The starting design is a 121-residue nanobody, and it has no settled place on its target: the prediction cannot say with confidence where it sits. That target is an EscE/YscE/SsaE family co-chaperone of the type III secretion needle protein, from Pandoraea, possibly represented here by a single domain. All structures and binding effects below come from prediction rather than laboratory tests.

Target: MTLRLTRLEDALAVSPDTVSRDVAAKLDRAGRTLDAVLRTPLTPPQHARARTQKQAVTAAQAILESLSRRYSTSYGKLP

Starting nanobody: QVQLVESGGGLVQAGGSLRLSCAASGFTVSSNYMAWYRQAPGKEREWVAAIASDGDDTRYADSVKGRFTISRDNAKNTVYLQMNSLKPEDTAVYYCNVRIERGGGGYENYWGQGTQVTVSA

In silico complex, binder last:
């Protein structure tokens, strides 16, 4: 799945709870897969690549948490 | 605070054996990716062996497969490199390495001071 931030923001605006849960589950699964890979005896290049992928997943999780909070907070203050 | 101290190097005749030790402090060897590297004079540091953060799964560079064995003793917080059938081309300074996770999913490398292994013909 190719994730674009703009499309994620649009989806969160429409269905924040459902989209947040779906994306969070995918990121969690990816993170657990990478954690499993990182527990194996990797060559140094393989380890570096897996760590980079894990950093990307961690960053995406942080972005999702920030976006979900913003849309949840904004939604609660309707005119 | 993270420290790695290698020992067990020395002079040995070709065909001989040595066992290197890497005593770790400031982290647990059972929780981290650990490896041995070596650097011969005039060459870049090269990877030799790695051990998984849990369990006993290991991986080796092609040049040492079947001759070297990496292992660890979690109770002593120590990693070992058993080197058998040594060749003159194994002559190098051997370094212990740990890659410790940091926030954000990345890691930091820590190295020991190295221990000299010299294999005479």
């Amino acid at each position: 799945m190719t994730l674009r931030l703009t499309r994620l923001e649009d989806a969160l605006a429409v269905s924040p709870d459902t989209v947040s849960r779906d994306v969070a589950a995918k990121l969690d699964r990816a993170g657990r897969t990478l954690d499993a890979v990182l527990r194996t005896p990797l060559t140094p290049p393989q380890h570096a690549r897996a760590r980079t992928q894990k950093q990307a997943v961690t960053a995406a999780q942080a972005i999702l948490e920030s976006l979900s909070r913003r849309y949840s907070t904004s939604y609660g203050k309707l005119p | 605070q993270v420290q790695l101290v290698e020992s067990g190097g020395g002079l040995v005749q070709a065909g001989g054996s040595l066992r290197l030790s890497c005593a770790a402090s400031g982290f647990t060897v059972s929780s981290n990716y650990m490896a041995w590297y070596r650097q011969a004079p005039g060459k870049e540091r090269e990877w030799v062996a790695a051990i998984a953060s849990d369990g006993d799964d290991t991986r080796y560079a092609d040049s040492v497969k079947g001759r070297f064995t990496i292992s660890r003793d979690n109770a002593k917080n120590t990693v070992y490199l058993q080197m058998n059938s040594l060749k003159p081309e194994d002559t190098a300074v051997y370094y212990c390495n740990v890659r410790i996770e940091r926030g954000g999913g990345g890691y930091e490398n820590y190295w020991g001071q190295g221990t000299q292994v010299t294999v005479s013909a």

Numbering is sequential along each chain, rather than following an antibody scheme. Each step mutates the template, meaning the best nanobody so far.

## Step 1: CDR1 and CDR2

Binding with p.Tyr33Val + p.Ala50Tyr is predicted to worsen. The pair removes an aromatic ring from CDR1 and adds one to CDR2. Neither version of the nanobody docks convincingly, so there are no reliable contacts to explain the drop, and the starting design remains the template.

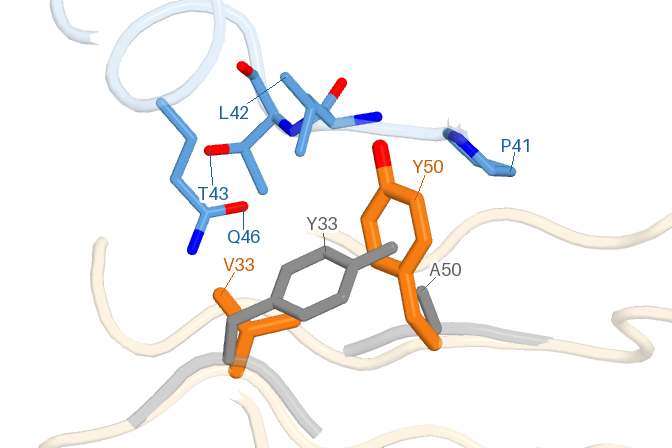
Mutations p.Tyr33Val + p.Ala50Tyr near target Pro41, Leu42, Thr43 and Gln46, with the old binder laid onto the new pose, old side chains gray, new ones orange and target residues blue. Each close-up shows one of several predicted models, with close polar atoms joined by dashes; some don't hold up in repeat predictions, and the text doesn't count them.

## Step 2: Position 103

The likely effect of p.Gly103Ser is that predicted binding gets weaker. Serine adds a hydroxyl and restricts the backbone in a glycine-rich stretch of CDR3. Lost flexibility could matter, but the placement is uncertain both before and after. Glycine stays.

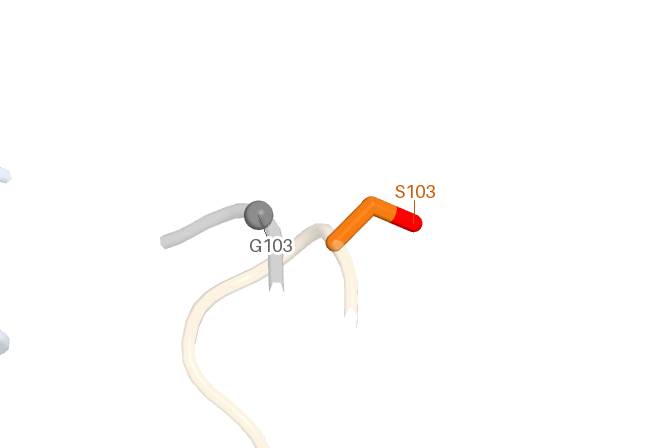
Mutation p.Gly103Ser, with no target residue close enough to draw.

## Step 3: Position 57

Per the model, binding after p.Asp57Leu moves downward relative to the template. A CDR2 carboxylate becomes a hydrophobic side chain of similar size. The nanobody still finds no dependable position, leaving the cause open, and aspartate is retained.

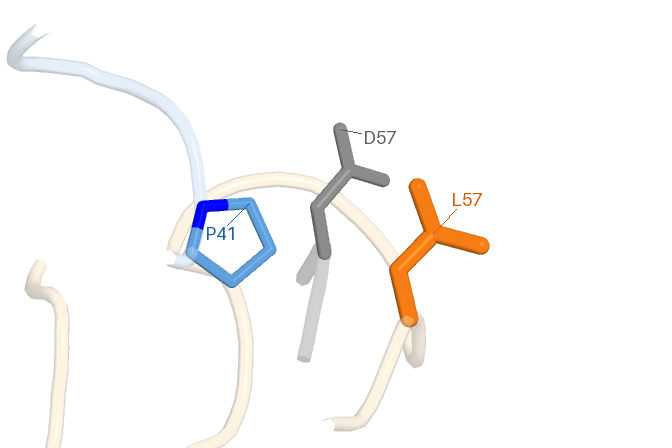
Mutation p.Asp57Leu beside target Pro41.

## Step 4: Neighbors in CDR1

Binding with p.Asn32Tyr + p.Tyr33Ala is expected to worsen. In effect, the tyrosine shifts back one place and leaves a methyl group behind. With the docking still unresolved, neither mutation can be tied to a contact, and both are dropped.

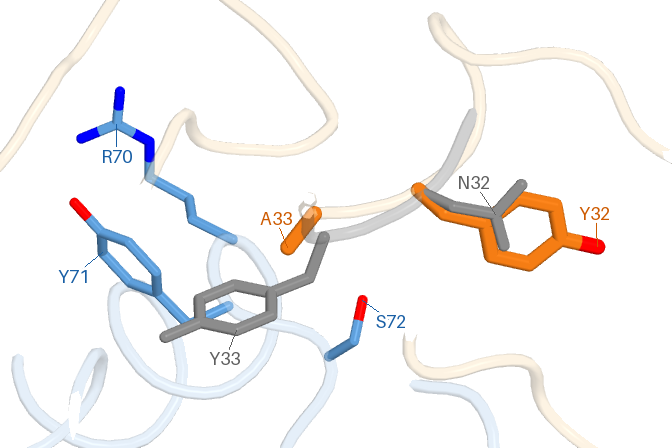
Mutations p.Asn32Tyr + p.Tyr33Ala with target Arg70, Tyr71 and Ser72, the old binder laid onto the new pose.

## Step 5: Position 108

The predicted effect of p.Glu108Asp is that binding gets much stronger, and this becomes the template. The nanobody now has a credible pose, yet Asp108 makes no consistent contact with the target. Aspartate keeps the negative charge on a side chain one carbon shorter, so the benefit may be indirect, perhaps through the shape of CDR3.

In this pose, the nanobody's Tyr33 and CDR2 gather around the target's loop from Thr40 to Thr43 and the helix end just before it. CDR3 lies along the next target helix, which begins at Pro44.

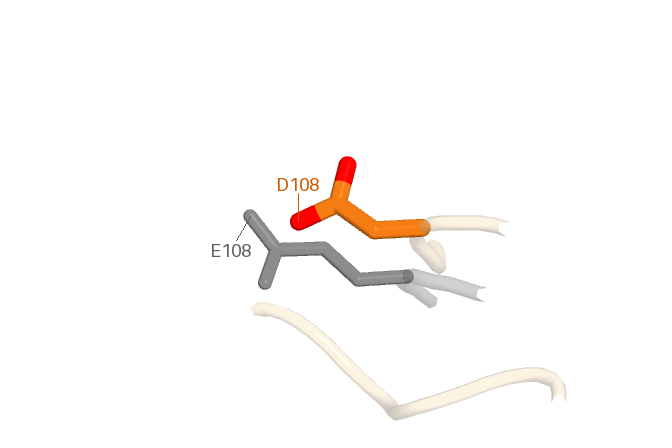
Mutation p.Glu108Asp, with no target residue near enough to show.

## Step 6: Positions 33 and 52

Per the model, binding after p.Tyr33Ala + p.Ala52Leu falls far below the template. The nanobody's Tyr33 had hydrogen-bonded to the backbone of target Leu42 and rested against Leu42 and His47, while its Ala52 fitted against target Thr40 and Pro41. The variant loses its defined pose.

Alanine supplies neither tyrosine's ring nor its hydroxyl, and leucine may be too large for the space at 52. Either could be responsible, and neither is kept.

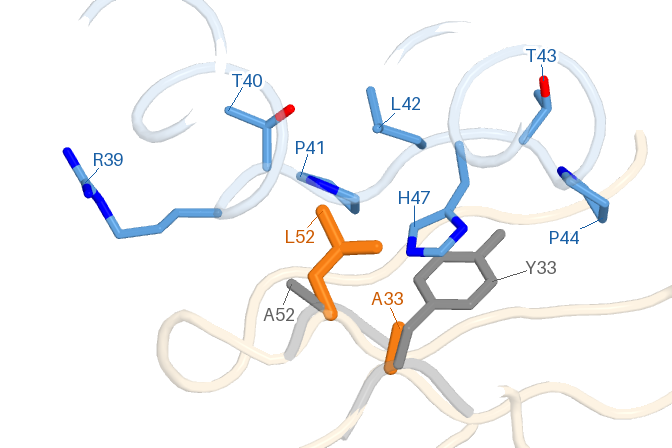
Mutations p.Tyr33Ala + p.Ala52Leu laid onto the earlier pose, with target Arg39 through Pro44 and His47.

## Step 7: Two tryptophans

Binding with p.Asp54Trp + p.Gly106Trp is predicted to worsen. The nanobody's Asp54 lay against target Arg39, a natural partner for an acid, whereas Trp54 holds no stable contact. In CDR3, Gly106 only grazed target Arg51 and Gln55. Trp106 does lean on Gln55, but the neighboring Tyr107 loses its contact with target Ala48.

The added bulk seems to cost more than it gains, though the two mutations cannot be separated. The template stands.

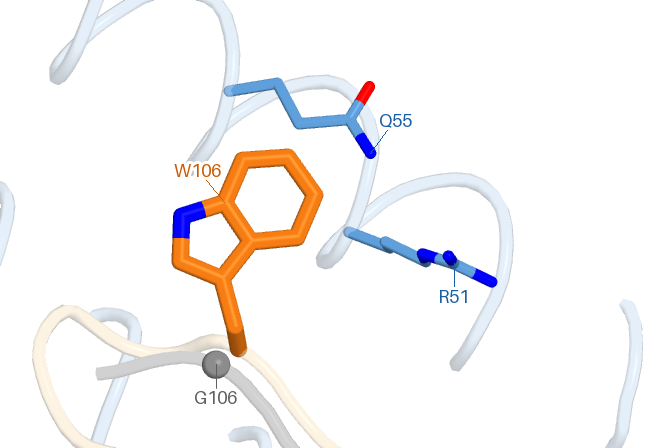
Mutation p.Gly106Trp with target Arg51 and Gln55, the old binder laid onto the new pose.

## Step 8: Positions 57 and 99

The modelled effect of p.Asp57Ile + p.Arg99Lys is that binding gets much weaker. In the template, Asp57 touches target Pro41. Arg99 lies against target Pro44 and His47, hydrogen-bonding to the backbone of the first and to the side chain of the second. The variant can no longer be placed reliably and is discarded.

Lysine preserves the charge but lacks arginine's flat guanidinium group, which can donate hydrogen bonds in several directions. That is a plausible cost, although the isoleucine may contribute too.

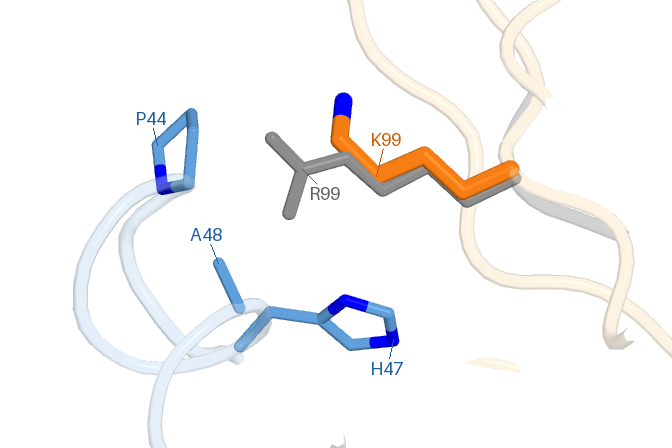
Mutation p.Arg99Lys laid onto the earlier pose, with target Pro44, His47 and Ala48.

## Step 9: Position 59

Per the model, binding after p.Arg59Gln moves sharply downward from the template. The nanobody's Arg59 hydrogen-bonds to the backbone of target Pro41 and sits against Pro41 and Thr43. Glutamine preserves both interactions with Pro41 but gives up Thr43, along with the positive charge. That modest change in contacts does not readily explain so large a fall. Arginine remains in the template.

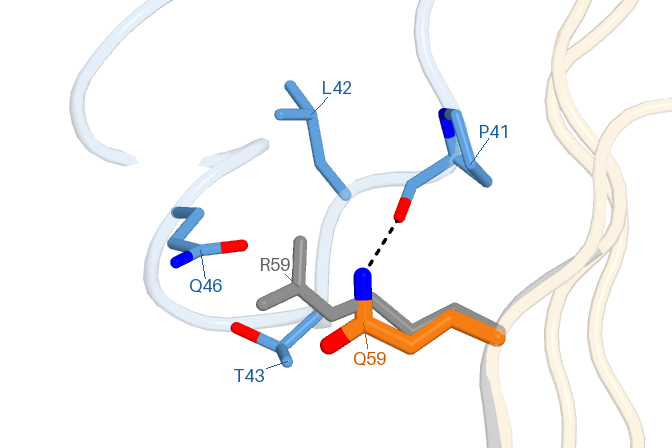
Mutation p.Arg59Gln with target Pro41, Leu42, Thr43 and Gln46.

## Step 10: Position 99

Binding with p.Arg99Phe is computed to worsen. The ring nestles against target His47 and Arg51, but it cannot make arginine's hydrogen bonds to Pro44 and His47.

The rest of the interface shifts too. The nanobody's Glu101 loses its salt bridge and packing with target Arg51, and its Ser53 trades a hydrogen bond to the backbone of target Leu38 for one to the backbone of Arg39. Asp54 gains a salt bridge to that same arginine, and Tyr33 picks up target Pro41. These gains apparently fail to cover the losses, which suggests that position 99 needs hydrogen bonding as well as bulk. Arg99 stays.

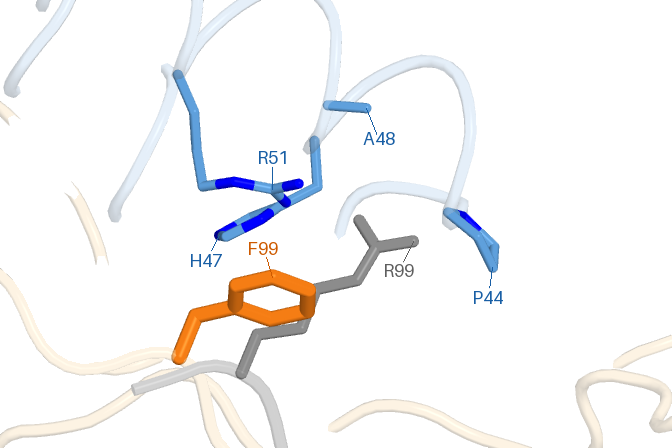
Mutation p.Arg99Phe with target Pro44, His47, Ala48 and Arg51.

## Step 11: Positions 52 and 102

The expected effect of p.Ala52Val + p.Arg102His is that binding gets far weaker. The nanobody's Arg102 merely brushed target Gln55, whereas its Ala52 sat directly against target Thr40 and Pro41. The variant has no trustworthy pose and is set aside.

As in step 6, a larger residue at 52 accompanies the collapse. Crowding against the target loop is a reasonable guess, but both steps include a second mutation.

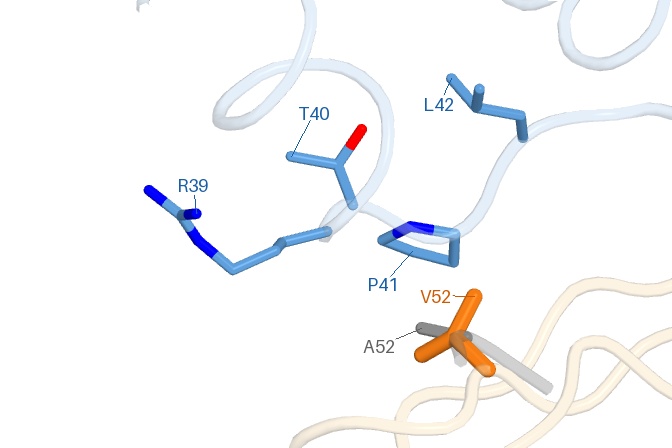
Mutation p.Ala52Val with target Arg39, Thr40, Pro41 and Leu42.

## Step 12: Positions 57 and 103

Per the model, binding after p.Asp57Ile + p.Gly103Arg drops far beneath the template, and the docking becomes uncertain again. The nanobody's Asp57 had contacted target Pro41, while Gly103 had no lasting partner.

Isoleucine may suit the loop poorly, or arginine may disturb CDR3 and repel the positively charged helix nearby. Single mutations at both positions lowered predicted binding in the starting design, so both are suspects. Neither carries forward.

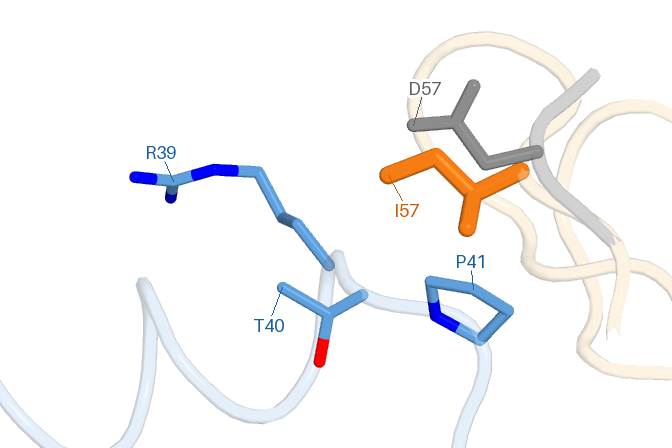
Mutation p.Asp57Ile laid onto the earlier pose, with target Arg39, Thr40 and Pro41.

## Step 13: Positions 55 and 102

Binding with p.Gly55Ser + p.Arg102Thr is predicted to improve, and the pair joins the template. The nanobody's Gly55 had no regular contact, and Ser55 just reaches target Arg39. Thr102 gives up arginine's faint touch on target Gln55.

Such small differences do not account for the gain or show which mutation supplies it. One possibility is that removing a positive charge helps CDR3 lie near target Arg51 and Lys54.

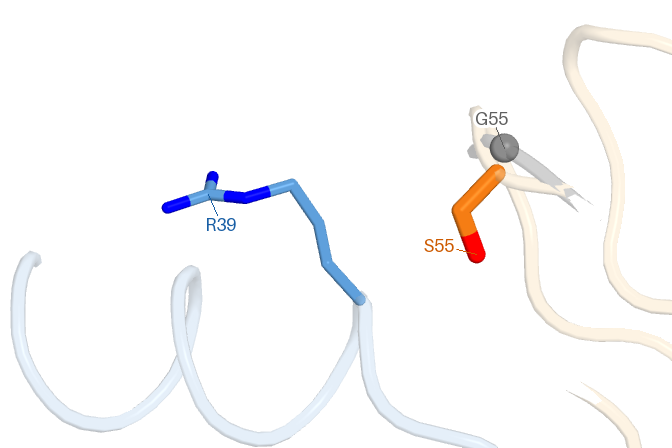
Mutation p.Gly55Ser beside target Arg39.

## Step 14: Position 59

The predicted effect of p.Arg59Asn is that binding gets neither appreciably stronger nor weaker. In the current template, Arg59 lies against target Pro41 and Thr43 and hydrogen-bonds to Gln46. Asparagine lets go of Thr43 and Gln46, stays against Pro41 and forms a hydrogen bond to its backbone, apparently an even trade.

Glutamine made the same contacts in step 9 and fared much worse. Side-chain length or the different template could matter, but the contacts cannot tell us. The template is unchanged.

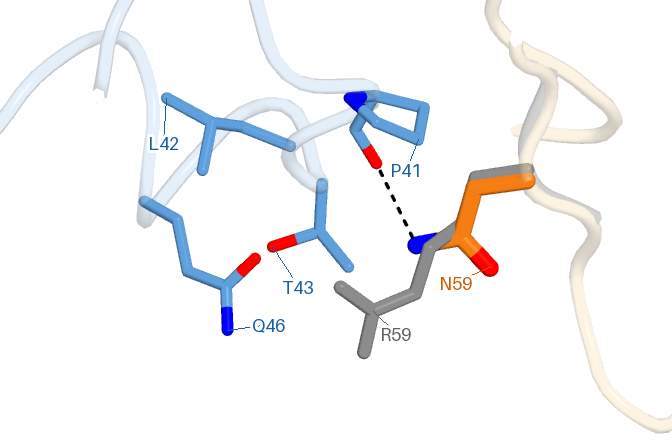
Mutation p.Arg59Asn with target Pro41, Leu42, Thr43 and Gln46.

## Step 15: Positions 59 and 105

Per the model, binding after p.Arg59His + p.Gly105Tyr moves steeply downward against the template. With no well-defined pose, the variant retains no dependable counterpart to Arg59's contacts with target Pro41, Thr43 and Gln46, or to Gly105's backbone hydrogen bond with target Arg51.

Glycine lets a backbone approach closely, and a tyrosine ring could obstruct that approach to the helix. Histidine's share of the damage is unknown, and both mutations are left behind.

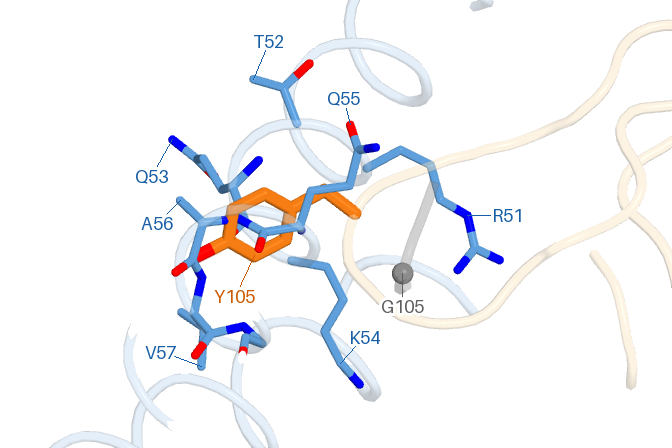
Mutation p.Gly105Tyr laid onto the earlier pose, with target Arg51 through Thr58.

## Step 16: Positions 59 and 109

Binding with p.Arg59Asn + p.Asn109Glu is expected to improve, giving a new template. Asn59 again exchanges arginine's contacts with target Thr43 and Gln46 for a hydrogen bond to the backbone of Pro41, while still resting on that proline. Position 109 has no persistent target contact before or after.

Because p.Arg59Asn alone was roughly neutral on the same template, the gain points to Glu109, by itself or together with Asn59. A more negative nanobody may suit this arginine-bearing surface at a distance, though no direct contact confirms it.

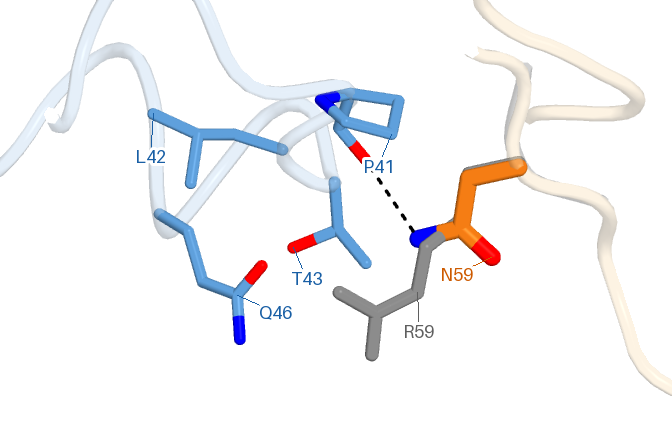
Mutation p.Arg59Asn with target Pro41, Leu42, Thr43 and Gln46.

## Step 17: Position 104

The modelled effect of p.Gly104Asp is that binding stays about the same. The nanobody's Gly104 only skims target Lys54, Gln55 and Thr58, while aspartate settles against Gln55 and hydrogen-bonds to it. The new bond may simply offset the cost of taking water away from a carboxylate or stiffening the loop. The template keeps its glycine.

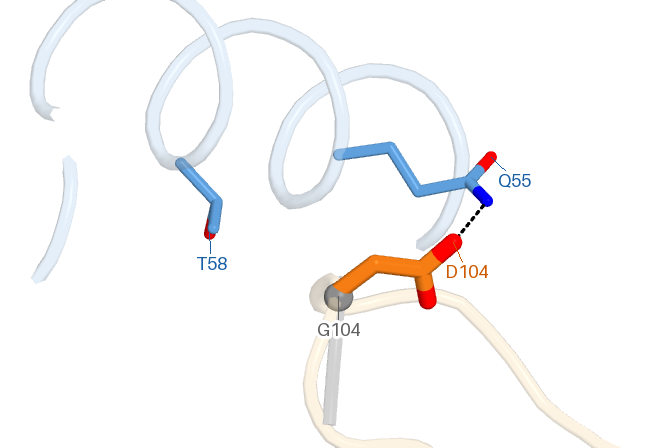
Mutation p.Gly104Asp with target Gln55 and Thr58.

## Step 18: Positions 33 and 57

Per the model, binding after p.Tyr33Ile + p.Asp57Trp ends up far below the template, and no convincing pose survives. Isoleucine cannot reproduce Tyr33's hydrogen bond to the backbone of target Leu42, and it offers no ring to lay against Leu42 and His47. Tryptophan puts a large ring system where Asp57 met target Pro41. Either could unseat the nanobody, and the pair is not adopted.

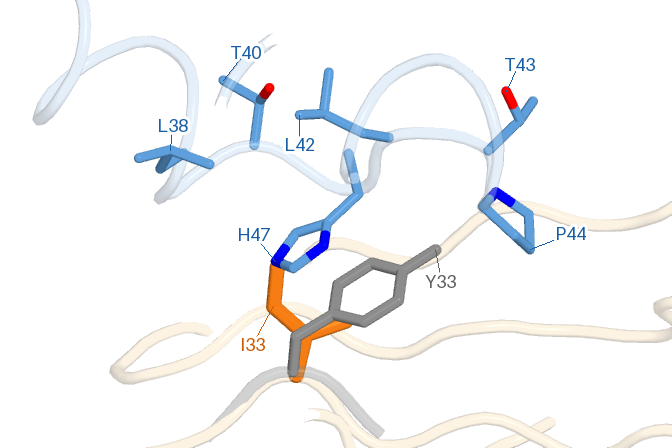
Mutation p.Tyr33Ile laid onto the earlier pose, with target Leu38, Thr40, Leu42, Thr43, Pro44 and His47.

## The resulting design

The best design is the template from step 16, carrying p.Gly55Ser + p.Arg59Asn + p.Arg102Thr + p.Glu108Asp + p.Asn109Glu. Its predicted binding is far better than that of the starting design, with moderate confidence in the interface.

Final nanobody: QVQLVESGGGLVQAGGSLRLSCAASGFTVSSNYMAWYRQAPGKEREWVAAIASDSDDTNYADSVKGRFTISRDNAKNTVYLQMNSLKPEDTAVYYCNVRIETGGGGYDEYWGQGTQVTVSA

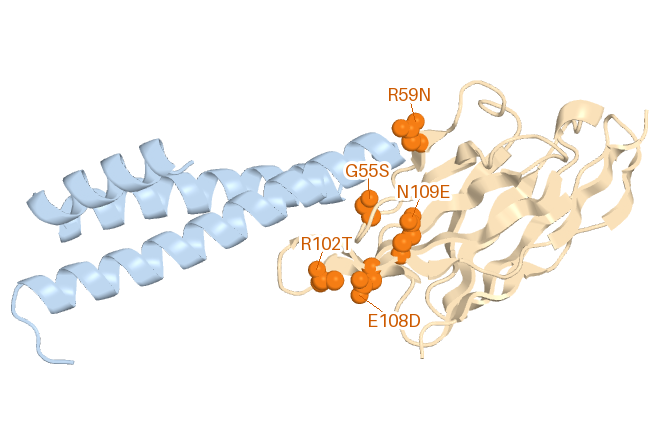
The whole final complex, with the target pale blue, the nanobody pale orange and side chains that differ from the start shown as orange spheres.

## What this target wants

The predictions favor a nanobody that fits closely around the target's Thr40 to Thr43 loop and bonds to the exposed backbone there and nearby. On the nanobody, that means a ring with a hydroxyl at 33, where tyrosine reaches target Leu42 and His47, and a small residue at 52, where alanine meets target Thr40 and Pro41. Ser53 bonds to the backbone of target Leu38, while Asp57 and Asn59 sit against Pro41. Arginine serves about as well as asparagine at 59. Framework Trp47 covers target Thr43 and Pro44, and framework Tyr37 also meets Pro44, though neither was varied.

Along the target helix, the predictions favor arginine at nanobody position 99 for its hydrogen bonds to Pro44 and His47. Target Arg51 is held by an acid at 101, the backbone of Gly105 and the ring of Tyr107, which also covers target Ala48. Acidic residues at 108 and 109 are favored without steady contact, so positions outside the interface deserve attention too.

The predictions argue against phenylalanine at 99, glutamine at 59 and hydrophobic replacements for Asp57, although only leucine was tried alone there, before a pose had emerged. Losing Tyr33, enlarging Ala52 and putting bulky side chains on the CDR3 glycines also look unfavorable, with the caveat that those changes always came in pairs.